# Side-chain swaps in a minibinder against a STAS/SEC14 domain protein

The target was a STAS/SEC14 domain-containing protein from Hymenobacter.

Target sequence: MPYSLLLSWPSVTIVHDVPRGWLYVDWRGPQTRATVTRGAAQLQYFLQATGCRKLLNDNTNVTSLWHLENAEWVIREVLPGLGAAGLRHMAWVYAAESGSWRSAEVALAMAAAGPTVMAFYDVPAAYAWLVAADGGGPGAPGLPLVS

Starting minibinder, 74 residues: MKEKLTEKEKKLQKFFEEQLEELNKYRDDDEKKSGTALAIFVNVHQYVKQYFPKETAKEIMKEVDKELEKELNK

A model of the two together, with the target as the first chain:
Amino acid sequence: MPYSLLLSWPSVTIVHDVPRGWLYVDWRGPQTRATVTRGAAQLQYFLQATGCRKLLNDNTNVTSLWHLENAEWVIREVLPGLGAAGLRHMAWVYAAESGSWRSAEVALAMAAAGPTVMAFYDVPAAYAWLVAADGGGPGAPGLPLVS
Amino acid sequence: MKEKLTEKEKKLQKFFEEQLEELNKYRDDDEKKSGTALAIFVNVHQYVKQYFPKETAKEIMKEVDKELEKELNK
């Protein structure tokens, strides 16, 4: 397999997609600011260690209403550290429960500086966007499309 | 000698088959198919890690890796 498993915790799994040169993170089950802070610190470490500039941030398997109350916190308190670690593009896949889409959408609209963030309803669409997002992909970076 | 799958093994087999059906949705789009395979890898890894001993989980993931690679190379 082309995947290198970097971290496997109950709340978060980080994989290096080696041929694509990016990190994939799966957040799973209930989340707290503590679990997200610890997972984000690992993402920062691995972004620096691998030199990756892209992240597929998969929230499909988050089971709480975490993002309803915390999406803005993630954008303001977590995302800047990822940018400082070298992140340039993040594909944000929404949690499956419908209530979190609206809150995350509002919070993502507040991202003014740092990495480019685009939101998606599924991993396949997010993956395809990240392929194109390196500035060499067809028609992607100057005109981001939302889900 | 009749070797019967445990209930956990039957549930894993069903889960993996359902995950693999997602690849067929994207059989005509290599990038979406690759993204789907990556998600399947992690989903199955987490399932196997939760329900099987570590050494058994490693063997199961070797077979999962082989099957995913086979599907991606079609």
């Amino acid at each position: 397999m082309p995947y290198s498993l970097l971290l496997s915790w109950p709340s978060v799994t980080i994989v290096h997609d080696v041929p694509r040169g990016w990190l994939y993170v799966d957040w799973r089950g209930p989340q707290t600011r503590a679990t997200v802070t610890r997972g984000a610190a690992q993402l920062q470490y691995f972004l620096q260690a691998t030199g990756c500039r892209k992240l597929l941030n998969d929230n499909t398997n988050v089971t709480s209403l975490w993002h309803l109350e915390n999406a803005e916190w993630v954008i303001r308190e977590v995302l800047p550290g990822l940018g400082a670690a070298g992140l340039r593009h993040m594909a944000w896949v929404y949690a499956a429960e419908s209530g979190s889409w609206r809150s995350a959408e509002v919070a993502l609209a507040m991202a003014a500086a740092g990495p480019t963030v685009m939101a998606f309803y599924d991993v396949p669409a997010a993956y395809a966007w990240l392929v194109a997002a390196d500035g060499g992909g067809p028609g992607a970076p100057g005109l981001p499309l939302v889900s | 000698m009749k070797e019967k799958l445990t209930e956990k093994e039957k549930k894993l087999q069903k889960f993996f088959e359902e995950q693999l059906e997602e690849l067929n949705k994207y059989r005509d789009d290599d990038e979406k198919k690759s993204g789907t395979a990556l998600a399947i890898f992690v989903n199955v890894h987490q399932y196997v890690k939760q329900y099987f001993p570590k050494e058994t989980a490693k063997e199961i993931m070797k077979e999962v890796d082989k099957e995913l690679e086979k599907e991606l190379n079609k």

All structures and binding outcomes here were predicted by computer, and none was measured.

## Candidate 1: A39V

Binder A39, in helix 2, rested against target V123. Relative to the starting design, A39V was predicted to bind better. Valine met the same target residue, and its extra methyl groups probably filled this hydrophobic contact more fully. The swap was carried forward.

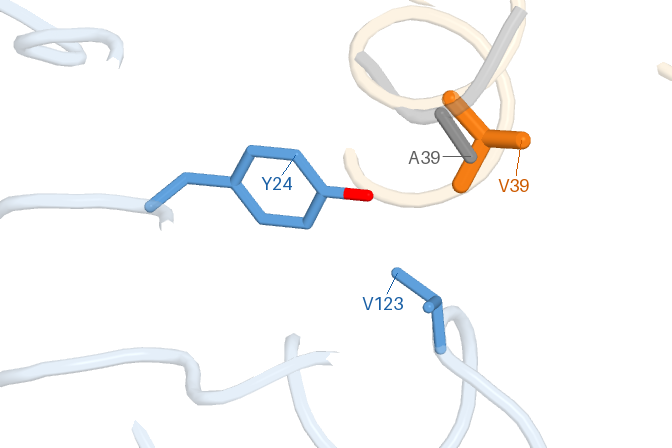
A39V beside target Y24 and V123, with the old side chain in gray, the new one in orange and target residues in blue. Here and below, any dashes link polar atoms that lie close in one sampled model; a bond that most other predictions lack is treated as absent in the text.

## Candidate 2: G35F and L38K

In binder helix 2, G35 grazed target V123 and Y127. Binder L38 sat among target Y3, V15, Y24 and Y127, with a backbone hydrogen bond to Y3. The predicted binding outlook was strongly negative. The binder could not be placed reliably, and both swaps were dropped. Phenylalanine may have been too bulky for glycine's space, or lysine's charge too costly to bury.

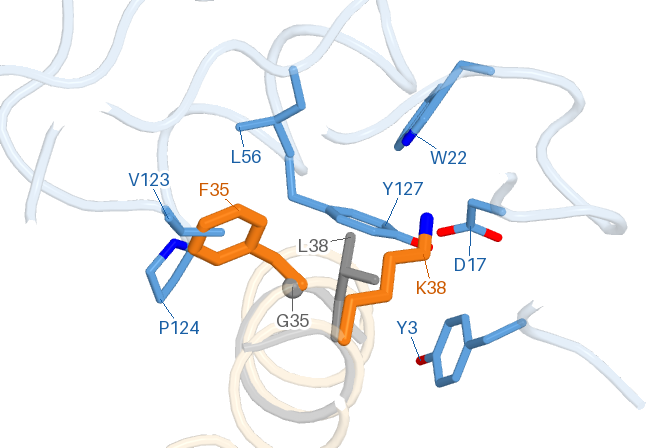
L38K and G35F overlaid on the earlier design's pose, near target Y3, D17, V123 and Y127.

## Candidate 3: S34T and L38I

Binder S34 touched target Y127, which also bordered the hydrophobic patch around binder L38, one helical turn away. This variant was expected to bind far worse than the best design so far. It gave no trustworthy complex and was set aside. Both new side chains branch close to the backbone, which might have disturbed the helix or its fit, but neither was tested alone here.

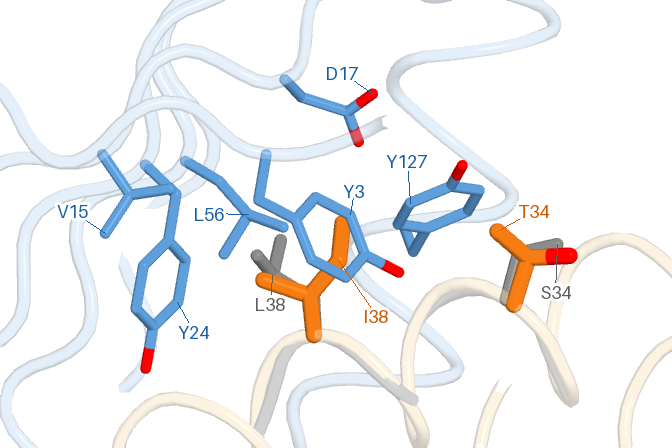
L38I and S34T with target Y3, V15, Y24 and Y127.

## Candidate 4: E31D, L38I and D65S

Binder E31 lay against target A128 and V131, and binder L38 occupied the tyrosine-rich patch. In helix 3, binder D65 touched target M1 and P2. Relative to the best design so far, the combination was predicted to bind better, and all three swaps were kept.

D31 retained its neighbors and added a salt bridge to target R20. I38 stayed among the tyrosines, traded target V15 for D17 and lost the backbone hydrogen bond. S65 gained a hydrogen bond to the backbone of target Y3. Either new polar contact could have helped. Isoleucine was evidently acceptable at 38, suggesting that the previous setback involved S34T or that particular pairing.

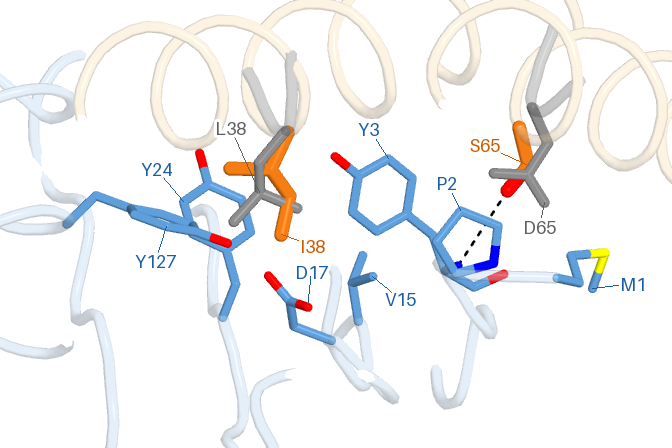
L38I and D65S with target M1, P2, Y3, D17, Y24 and Y127.

## Candidate 5: V48A

Binder V48, in helix 2, made no lasting contact with the target. The computed binding outlook for V48A was neutral. Alanine also stayed clear of the target, which probably explained the indifference. Valine was retained.

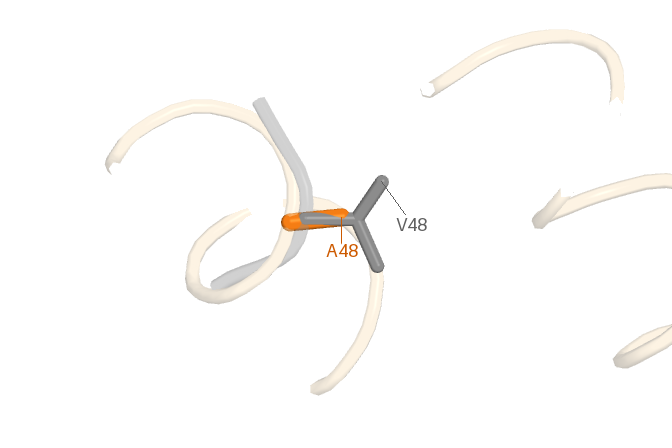
V48A, with no target residue near enough to be drawn.

## Candidate 6: Y26R

Binder Y26, in helix 1, leaned on target P124. The Y26R variant was predicted to bind far worse and was discarded. Arginine still reached P124, so the contacts alone did not explain the drop. Aromatic rings pair well with proline, and a flexible, charged chain may have been a poor substitute.

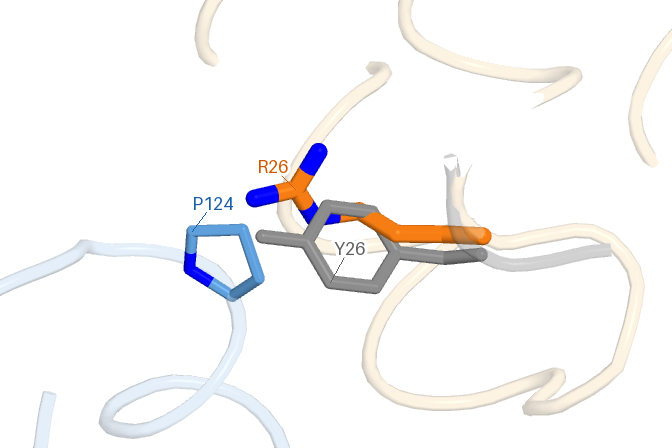
Y26R next to target P124.

## Candidate 7: V39W, V42N and L68F

In binder helix 2, V39 met target V123 and V42 met target Y24 and D26. Binder L68, in helix 3, touched target Y3. Compared with the best design so far, these swaps were expected to weaken binding greatly. No dependable binding arrangement emerged, and none was kept. Tryptophan may have overfilled a site that accepted alanine and valine, although the other swaps could also have contributed.

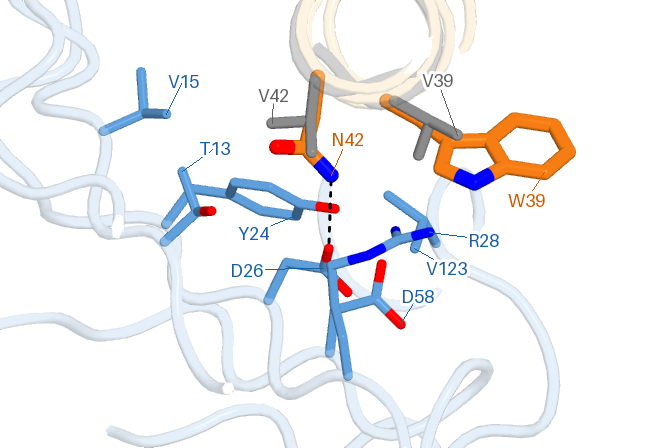
V42N and V39W with target Y24, D26, R28 and V123.

## Candidate 8: N24E and T36Q

Binder N24, in helix 1, had no consistent target partner, while T36, in helix 2, only brushed target P124. The predicted binding outlook was positive, and both swaps were carried forward. E24 remained out of contact and Q36 still only skimmed P124, so the contacts offered no explanation. Glutamate and glutamine favor helices more than the residues they replaced and may have steadied the binder's fold.

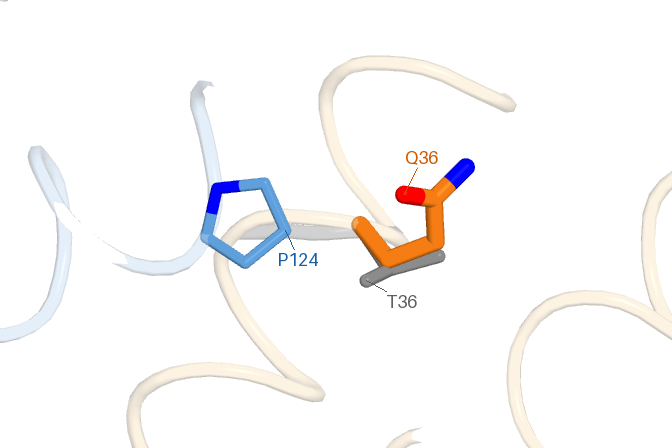
T36Q next to target P124.

## Candidate 9: K32L, Q46R and N73K

In binder helix 2, K32 touched target P124, and Q46 hydrogen-bonded to target T13 while lying against target R28. Binder N73, in helix 3, was off the interface. The variant was modelled as binding worse and was dropped.

L32 kept the proline contact, and K73 found no partner. R46 lost the bond to T13 and brought a positive charge close to R28. That uncompensated repulsion was a plausible cost, but it could not be separated from the other swaps.

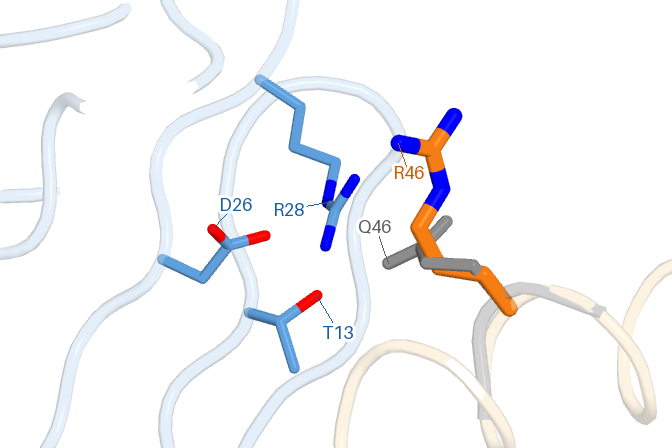
Q46R with target T13, D26 and R28.

## Candidate 10: Q36F

Binder Q36 made only glancing contact with target P124. Relative to the best design so far, Q36F was predicted to bind far worse. The binder's placement became uncertain, and glutamine stayed. Since threonine and glutamine had both been accommodated, a rigid, bulky ring may have crowded this edge of the interface or upset the binder's own packing.

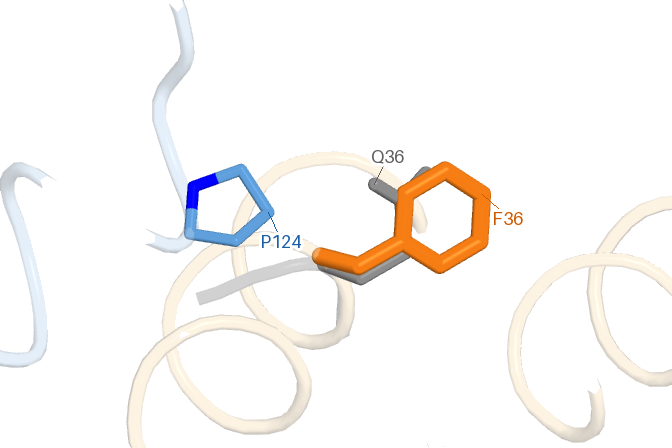
Q36F overlaid on the earlier design's pose, beside target P124.

## Candidate 11: E69G

Binder E69, in helix 3, rested on target P2. The modelled binding outlook for E69G was neutral. Glycine left only a trace of the contact, suggesting that the glutamate side chain had contributed little. The swap was not adopted.

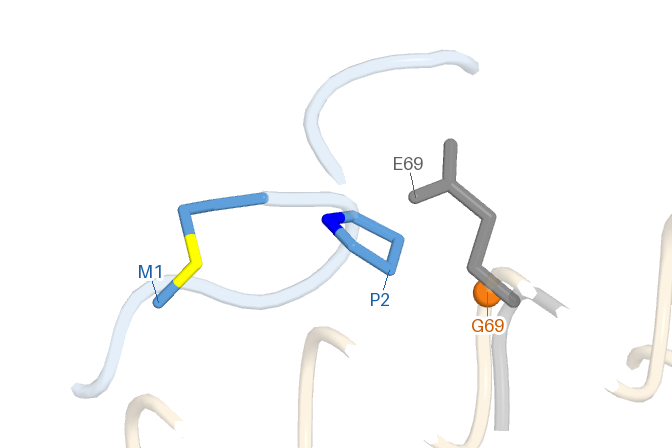
E69G near target M1 and P2.

## Candidate 12: R27K, N43R and Q46R

Binder R27 lay in a loop without a regular target partner. In helix 2, binder N43 hydrogen-bonded to target R28, and binder Q46 engaged target T13 and R28. The variant was expected to bind about as well as the best design so far, which stayed unchanged.

Neither K27 nor R43 held a target contact. R46 again sat near the positive R28, but this time it kept the T13 hydrogen bond and formed a salt bridge with target D26. Gains and losses may have cancelled.

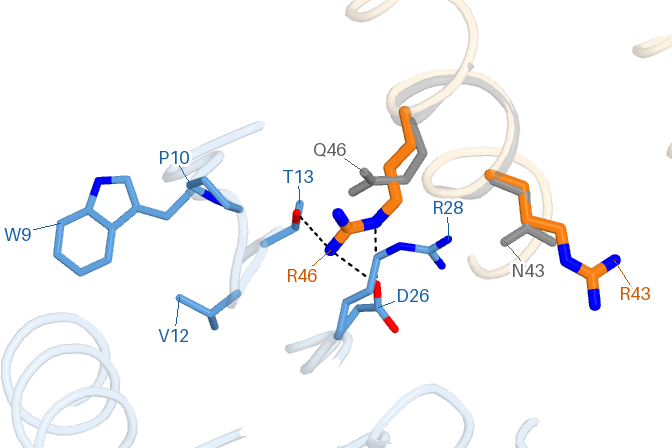
Q46R and N43R with target T13, D26 and R28.

## Candidate 13: S65A

Binder S65 touched target P2 and hydrogen-bonded to the backbone of target Y3. Against the best design so far, S65A was predicted to bind about the same, and serine stayed. Alanine kept the P2 contact without the hydrogen bond, so that bond appeared dispensable. If D65S had helped earlier, removing the larger, charged aspartate was the likelier reason.

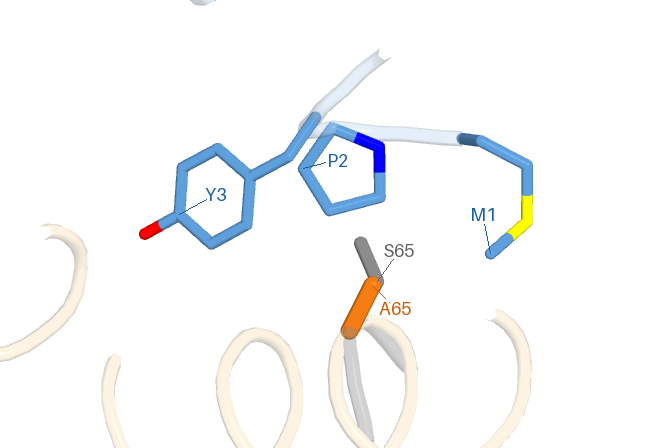
S65A with target M1, P2 and Y3.

## Candidate 14: D31N, F41L and M61W

Binder D31 formed the salt bridge to target R20, and binder F41, in helix 2, covered target Y3, L5 and V15. Binder M61, in helix 3, had no persistent target contact. The computed binding outlook was negative, and the swaps were rejected.

N31 replaced the salt bridge with a hydrogen bond. L41 touched target M1 and Y3 but no longer L5 or V15, and W61 remained off the interface. Binder S65 and L68 also lost their links to target Y3. Weaker charge pairing and poorer hydrophobic coverage were both plausible causes.

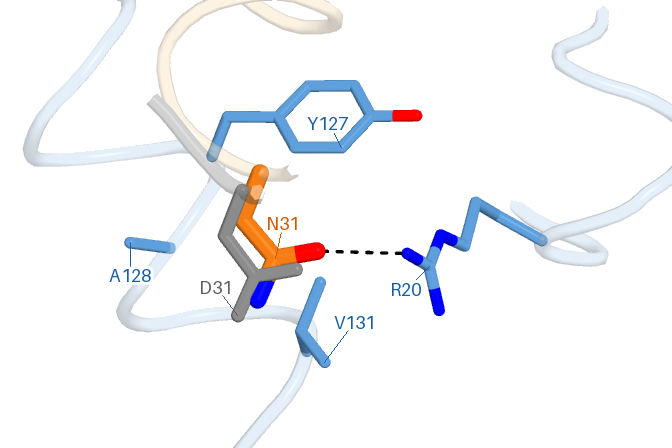
D31N with target R20, Y127, A128 and V131.

## Candidate 15: I38Y, V39W and F41L

Binder I38 nestled against target Y3, Y24 and Y127, binder V39 against target V123, and binder F41 against target Y3, L5 and V15. The variant was predicted to bind far worse. It yielded no credible complex and was discarded. Two large rings side by side may have kept helix 2 from seating. V39W had now appeared in two severe setbacks, though never alone.

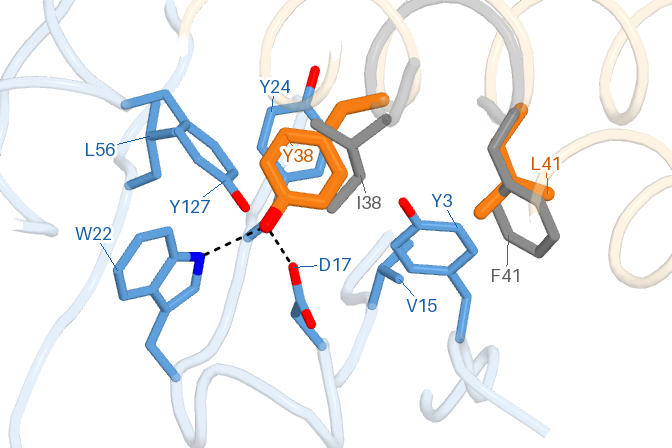
I38Y and F41L with target Y3, V15, Y24 and Y127.

## Candidate 16: I38L

This swap restored the original leucine in place of binder I38, which contacted target Y3, Y24 and Y127. Relative to the best design so far, predicted binding was about the same. Leucine met the same tyrosines, so the two isomers seemed interchangeable, and candidate 4 probably owed its gain to its other swaps. Isoleucine was retained.

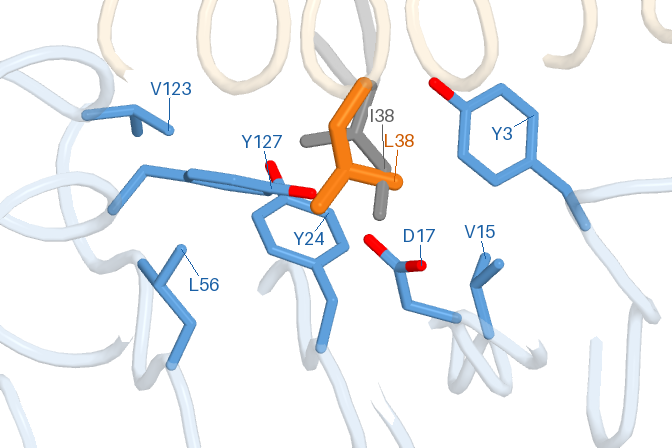
I38L among target Y3, Y24 and Y127.

## Candidate 17: V42G and K49Y

Binder V42 sat against target Y24 and D26, while binder K49, farther along helix 2, hydrogen-bonded to target S8. The predicted binding outlook was neutral, and neither swap was kept.

G42 gave up valine's contacts but made a backbone hydrogen bond to target R28, and Y49 scarcely reached S8. Binder Q46 lost its bond to target T13 as binder H45 came into contact with that residue. A small rearrangement may have offset the losses.

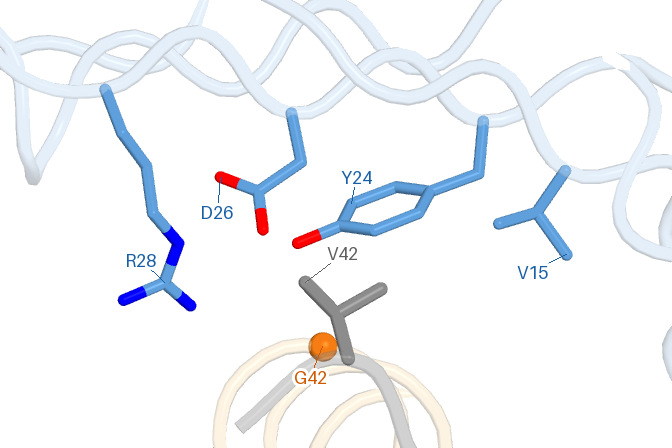
V42G with target V15, Y24, D26 and R28.

## The resulting design

The best design overall was candidate 8, carrying N24E, E31D, T36Q, L38I, A39V and D65S. It was predicted to bind far better than the starting design, with a confidently modelled interface.

Final sequence: MKEKLTEKEKKLQKFFEEQLEELEKYRDDDDKKSGQAIVIFVNVHQYVKQYFPKETAKEIMKEVSKELEKELNK

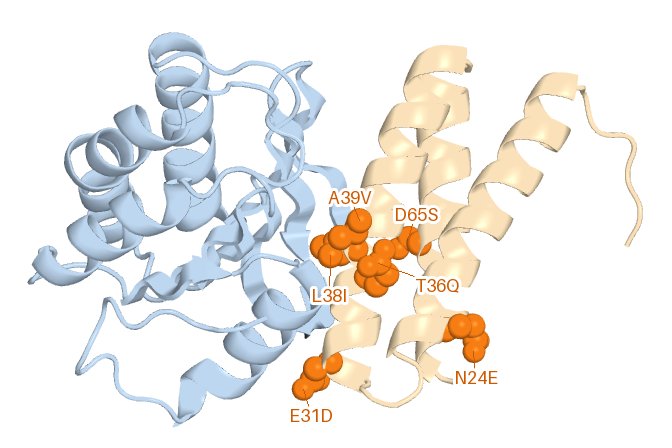
The whole final complex, with the target in pale blue, the binder in pale orange and side chains that differ from the start as orange spheres.

## What this target wants from a binder

The predictions favored a closely fitted hydrophobic face on binder helix 2, with leucine or isoleucine at 38 against target Y3, Y24 and Y127, and valine rather than alanine at 39 against target V123. In helix 1, tyrosine at 26 was strongly preferred to arginine beside target P124.

Evidence from combined swaps also supported phenylalanine at binder position 41 over target Y3, L5 and V15, aspartate at 31 opposite target R20, and the helix-friendly binder pair E24 and Q36. At 46, glutamine reached target T13 without setting a positive charge beside target R28, while arginine was tolerated in a variant where it also paired with target D26.

Other binder positions looked more forgiving. Serine or alanine served at 65, trimming 48 or 69 changed little, and 42 and 49 tolerated a joint replacement.

The predictions argued most directly against arginine at binder position 26 and phenylalanine at 36. Less certainly, because the swaps came in groups, they disfavored large rings at 35, 38 and 39, lysine at 38, and threonine at 34 alongside isoleucine at 38.